Substitutions in a minibinder against antitoxin HicB

The target is antitoxin HicB from Microbacteriaceae: MAGMTSSNSNSNSKPKRRFEATARREGRWWIVTVDELQAVTQARSVREIDDMATGLVSALLDLEPDDIEVHVEVQLPSEVAEAWREAGRLREQADEASRQAAELSRRAVRSLVSEQRVTQVDAAALLGISQQRVHQLAH

The starting design is an 88-residue minibinder: SPEVSKKIKELAKKVTALGIAVAGQDAPAETMADSTYNLFKEAKKLLKDPKASKAEKRAIKQLLVFLIEDYMIVYILKLIEEAKKNNQ

Backbone model:
Amino acid sequence: MAGMTSSNSNSNSKPKRRFEATARREGRWWIVTVDELQAVTQARSVREIDDMATGLVSALLDLEPDDIEVHVEVQLPSEVAEAWREAGRLREQADEASRQAAELSRRAVRSLVSEQRVTQVDAAALLGISQQRVHQLAH
Amino acid sequence: SPEVSKKIKELAKKVTALGIAVAGQDAPAETMADSTYNLFKEAKKLLKDPKASKAEKRAIKQLLVFLIEDYMIVYILKLIEEAKKNNQ
């Protein structure tokens, strides 16, 4: 009997009824739609979307909020989503280019200093960078 | 609780008045959206009152259902208003 009761600790996280919602910005509102219930509500901010969606489902189905899980997909306008994705792609390209430039710079300095025995002062003059930068790249 | 029951009665008067205004299209759709949102929030707050009995919570949920129906009507009215602008 006691062991059966302690196995109930796994059921303390009772499965909640799951619902899907979408939230779309329209004017100064977030419109929250639960398609399977054919119902909408409105929120003023992204932060309150989950609470408003839960309230909608709780009222329509007479469920306690603690027994509901609403997954809300917040949709951006397609132009905004495209711009955001493109900005991310460009940032990744810039990061890759920066890393590659650093590696090539390191190889160039090390070739001048180690292989061709150019002094670090002369390497700085040839590459048009500071002596401090040549020192960093050589080590 | 008599305090919660009193608040439910006052809320019900406001919800009823809003529903009549929504059905009659007595105000711009955006104004009715503001009213529906505010009353929905008020009802949710009252639903969380620890003094609310089971029967009182059920009554508050019925008011929320009426407000959800108003959301649908107001949303449709907003779509119609937007369509009229696009046809001009």

The site combines target strands carrying Trp29, Ile31 and Val40 to Gln42 with a helical face carrying Met52, Gly55 and Ala59. Charged target residues, including Arg28, Arg44, Glu48, Asp62 and Glu64, also meet the binder's second and third helices. All structures and binding effects described here are predicted by computation, not measured in a laboratory. Every substitution is in the binder.

1. Problem: What does Glu30Tyr do in helix 2? Solution: Computed binding goes down. Glutamate forms a salt bridge with target Arg28 and a hydrogen bond with Trp29, whereas tyrosine only grazes Arg28. The bulky ring may fit poorly here.

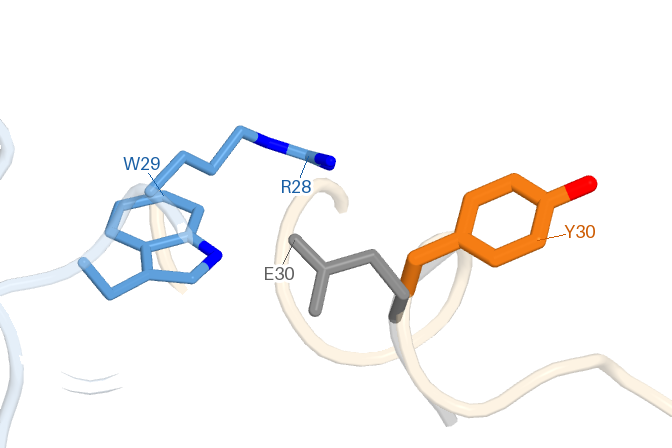
Glu30Tyr, with the old side chain gray, the new one orange, and target Arg28 and Trp29 blue. Only one of the repeated predictions is pictured each time, with dashes for its possible hydrogen bonds; the text goes by what most predictions agree on, which may be fewer bonds.

2. Problem: How does Asp34Glu in helix 2 fare? Solution: Predicted binding is about the same, and the start remains the running best. Aspartate pairs with target Arg28 and Arg44; the longer glutamate pairs only with Arg44, which apparently suffices.

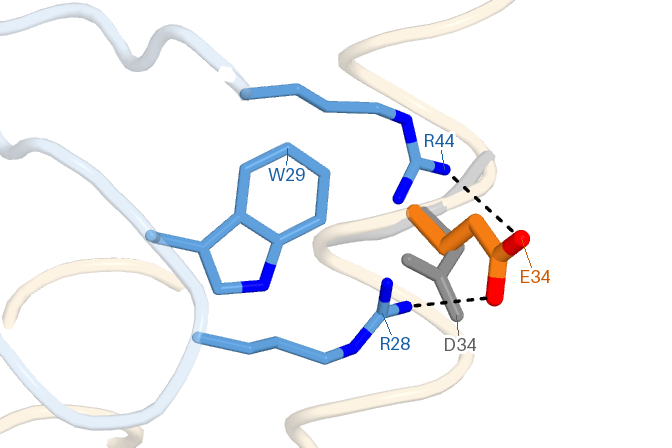
Asp34Glu beside target Arg28, Trp29 and Arg44.

3. Problem: What follows from Tyr75Arg in helix 3? Solution: The mutant is predicted to bind far more tightly and becomes the running best. Tyrosine rests against target Ile31, while arginine touches Val40 and forms a salt bridge with Glu26, a likely source of the gain. Among other shifts, binder Lys57 pairs with target Glu64.

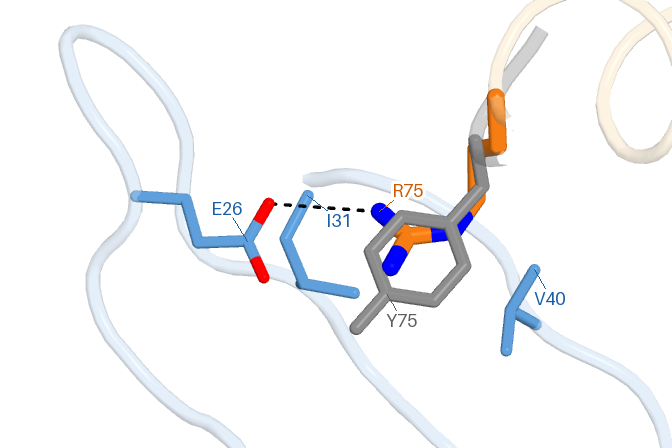
Tyr75Arg with target Glu26, Ile31 and Val40.

4. Problem: What is the effect of Tyr37Ile in helix 2? Solution: Computed binding goes down sharply. Tyrosine lies against target Trp29, Gln42, Ala43, Arg44 and Met52 and hydrogen-bonds to Glu48. The mutant cannot be placed reliably, perhaps because a short, branched side chain cannot span that surface.

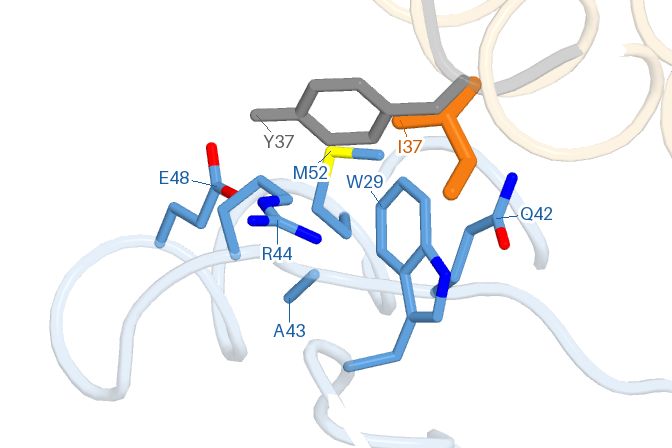
Tyr37Ile, overlaid on the earlier design's pose, with target Trp29, Arg44, Glu48 and Met52.

5. Problem: How does Tyr71Leu in helix 3 compare? Solution: Computed binding goes up, and the substitution is carried forward. Both side chains contact target Val40, Thr41 and Gln42, and binder Arg75 now reaches target Ile31. The smaller, nonpolar leucine may settle more easily against the strand.

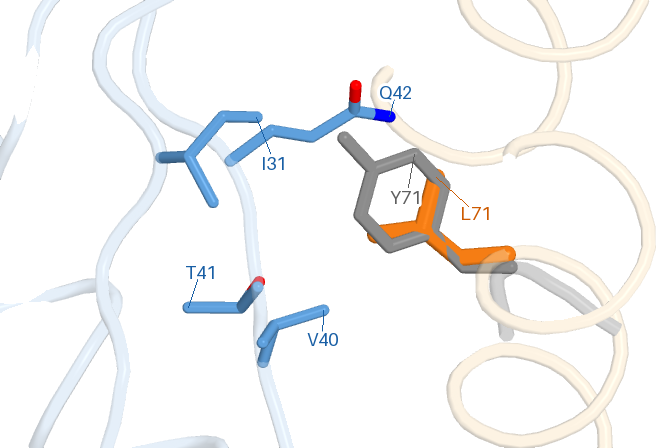
Tyr71Leu near target Ile31, Val40, Thr41 and Gln42.

6. Problem: What happens with Lys44Tyr in helix 2? Solution: Tighter binding is predicted, making this the running best. Lysine pairs with target Asp51 and touches Met52 and Gly55; tyrosine covers Asp51, Thr54, Gly55 and Pro65. Binder Leu47 also meets target Pro65. The added packing seems to outweigh the salt bridges lost from binder Lys44 and Lys48.

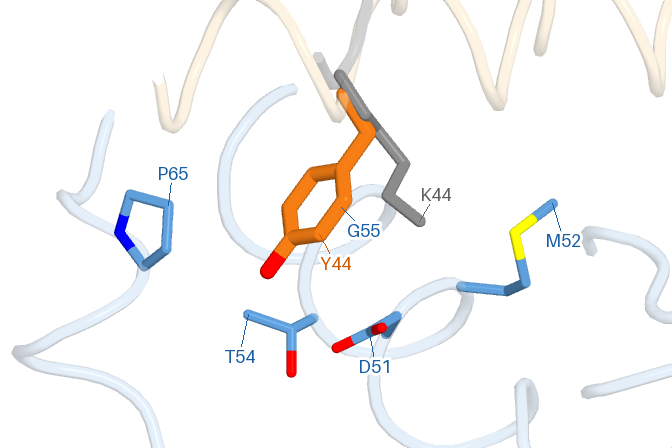
Lys44Tyr with target Asp51, Met52, Thr54, Gly55 and Pro65.

7. Problem: What does Lys61Arg do in helix 3? Solution: Computed binding holds about level, so lysine stays. Arginine loses a hydrogen bond to the backbone of target Leu63 but keeps the salt bridges to Asp62 and Glu64, suggesting that positive charge is what this acidic loop needs.

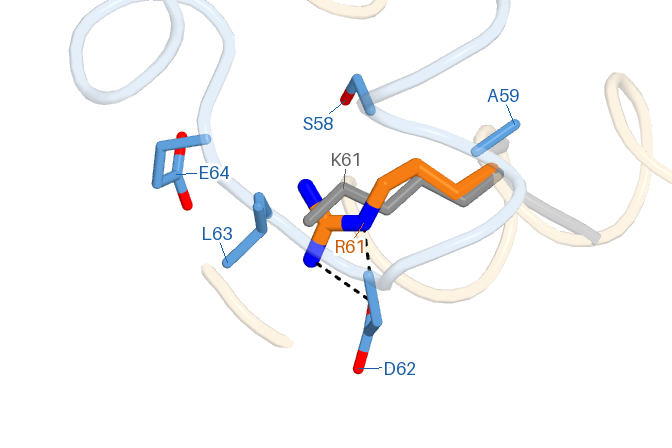
Lys61Arg beside target Ala59, Asp62, Leu63 and Glu64.

8. Problem: And Lys61Ala at the same position? Solution: This mutant is predicted to bind far more weakly. No dependable bound arrangement emerges. Alanine has neither the reach nor the charge to pair with target Asp62 and Glu64, which probably explains the loss.

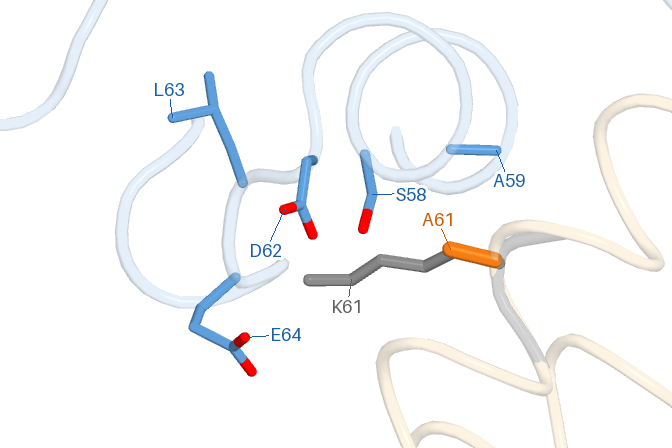
Lys61Ala, overlaid on the earlier design's pose, with target Ala59, Asp62, Leu63 and Glu64.

9. Problem: How does Tyr37Lys in helix 2 fare? Solution: Computed binding goes down steeply, and the binder's placement becomes uncertain. Lysine could in principle pair with target Glu48, but a flexible, charged chain is presumably a poor replacement for a ring lying against Trp29, Arg44 and Met52.

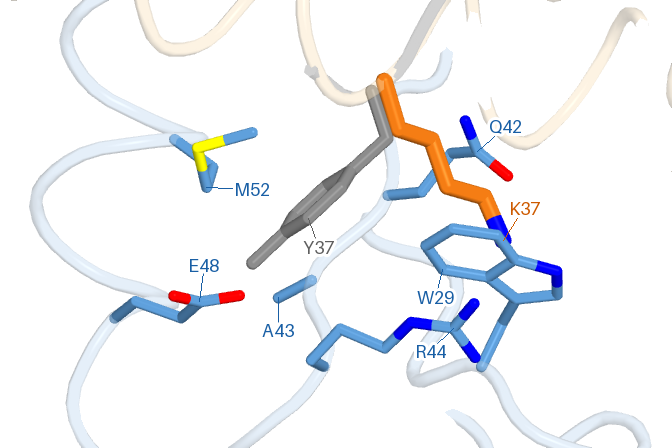
Tyr37Lys, overlaid on the earlier design's pose, with target Trp29, Arg44, Glu48 and Met52.

10. Problem: What follows from Arg75Asp in helix 3? Solution: Much weaker binding is predicted. Arginine pairs with target Glu26 and leans on Ile31, whereas aspartate makes no lasting contact. It is probably too short, and Glu26 may repel its negative charge.

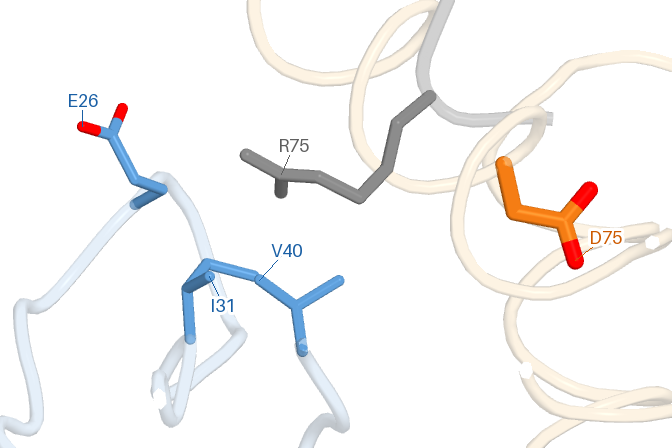
Arg75Asp with target Glu26, Ile31 and Val40.

11. Problem: What is the effect of Lys57Gly in helix 3? Solution: Computed binding goes down. The salt bridge to target Glu64 disappears, as does the one between binder Arg75 and target Glu26. Glycine offers no replacement contact and may also loosen the helix.

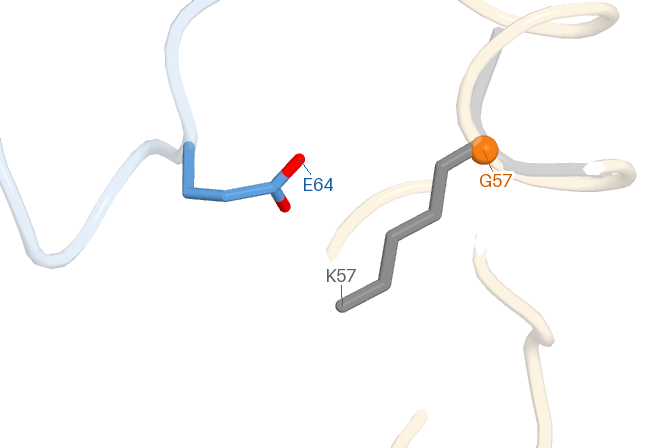
Lys57Gly near target Glu64.

12. Problem: What happens with Ala33Arg in helix 2? Solution: Predicted binding hardly moves, and alanine stays. Arginine keeps the backbone hydrogen bond to target Gln42, adds another bond to it, pairs with Glu26 and touches Trp29. The contacts do not explain why these additions bring no gain.

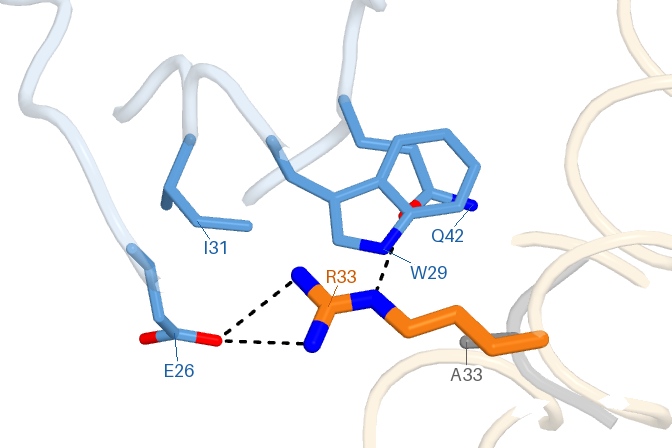
Ala33Arg among target Glu26, Trp29, Ile31 and Gln42.

13. Problem: How does Tyr37Phe in helix 2 compare? Solution: Computed binding is essentially unchanged, and tyrosine is retained. Phenylalanine loses the hydrogen bond to target Glu48 but covers the same residues. Taken with the isoleucine and lysine mutants, this suggests that the aromatic ring matters much more than its hydroxyl.

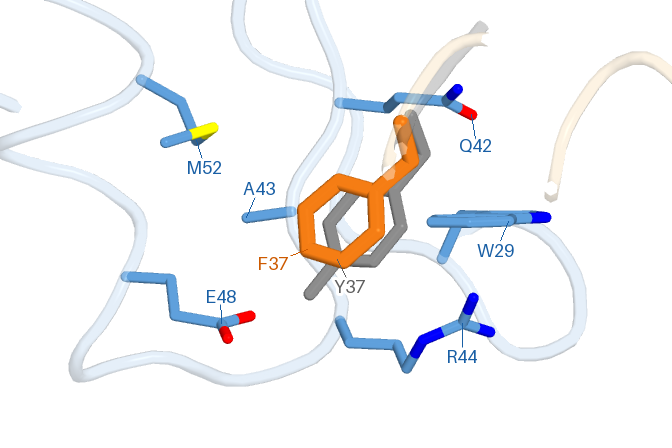
Tyr37Phe with target Trp29, Gln42, Ala43, Arg44, Glu48 and Met52.

14. Problem: What does Glu30Asn do in helix 2? Solution: The mutant is predicted to bind about as tightly as the running best, which stands. Asparagine gives up glutamate's contacts with target Arg28 and Trp29, so these appear dispensable. The earlier penalty for tyrosine more likely reflects its ring than the missing salt bridge.

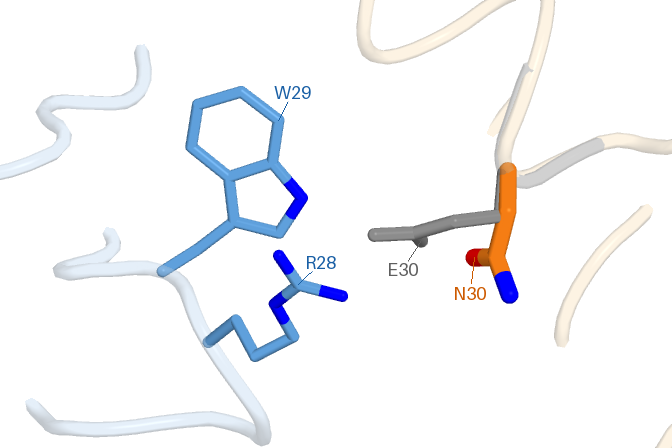
Glu30Asn beside target Arg28 and Trp29.

15. Problem: What follows from Ala33His in helix 2? Solution: Computed binding stays roughly level, and the substitution is not kept. A backbone hydrogen bond to target Gln42 gives way to packing and a hydrogen bond with Trp29, apparently an even trade.

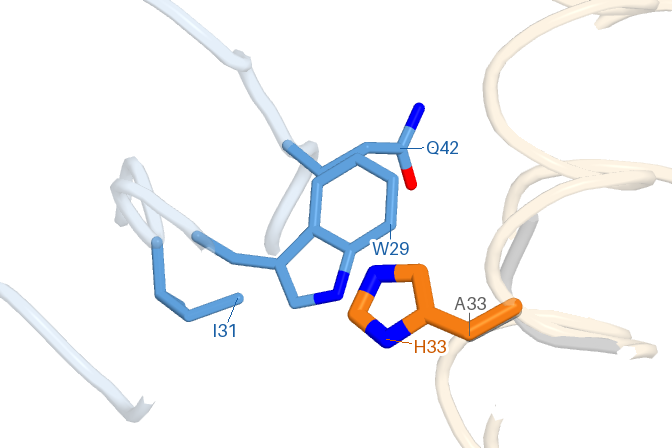
Ala33His near target Trp29, Ile31 and Gln42.

16. Problem: How does Asp34Glu in helix 2 fare on the present running best? Solution: Predicted binding is again little changed, so aspartate stays. This time glutamate keeps the salt bridges to target Arg28 and Arg44 and also touches Trp29. Either acid seems to suit this basic patch.

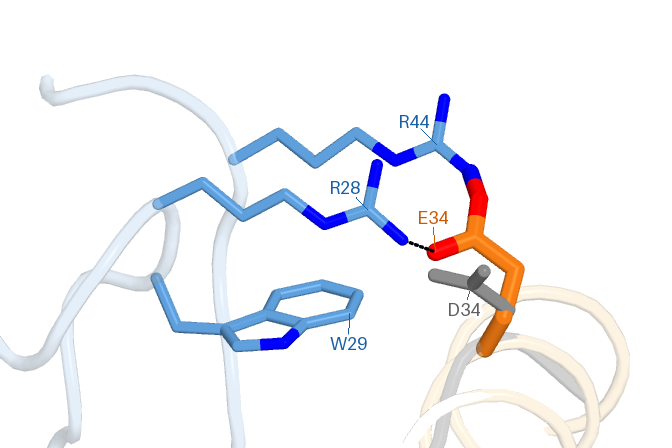
Asp34Glu with target Arg28, Trp29 and Arg44.

The best design overall carries Tyr75Arg, Tyr71Leu and Lys44Tyr and is predicted to bind far more tightly than the start, with a confidently modelled interface. Its sequence is: SPEVSKKIKELAKKVTALGIAVAGQDAPAETMADSTYNLFKEAYKLLKDPKASKAEKRAIKQLLVFLIEDLMIVRILKLIEEAKKNNQ

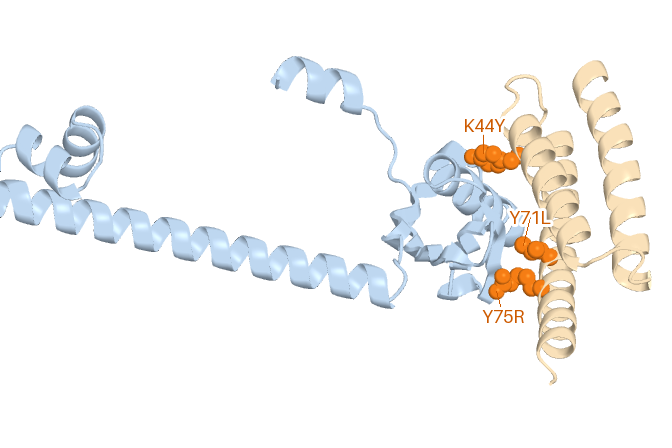
The final complex, with the target pale blue, the binder pale orange and the side chains that differ from the start as orange spheres.

Against this target, the predictions favor aromatic residues on binder helix 2: tyrosine or phenylalanine at position 37, against target Trp29, Arg44 and Met52, and tyrosine at 44, reaching target Pro65. On helix 3 they favor leucine over tyrosine at 71, arginine at 75 facing target Glu26, and positive charge facing the target's acidic loop, supplied by lysine at 57 and lysine or arginine at 61. Binder Phe40, Leu64 and Ile68 add nonpolar packing along the target helix, though no mutant tests them.

Binder positions 30, 33 and 34 are more tolerant, but no substitution tried there raises computed binding. The predictions argue most strongly against isoleucine or lysine at 37, alanine at 61 and aspartate at 75, and also against glycine at 57 and tyrosine at 30.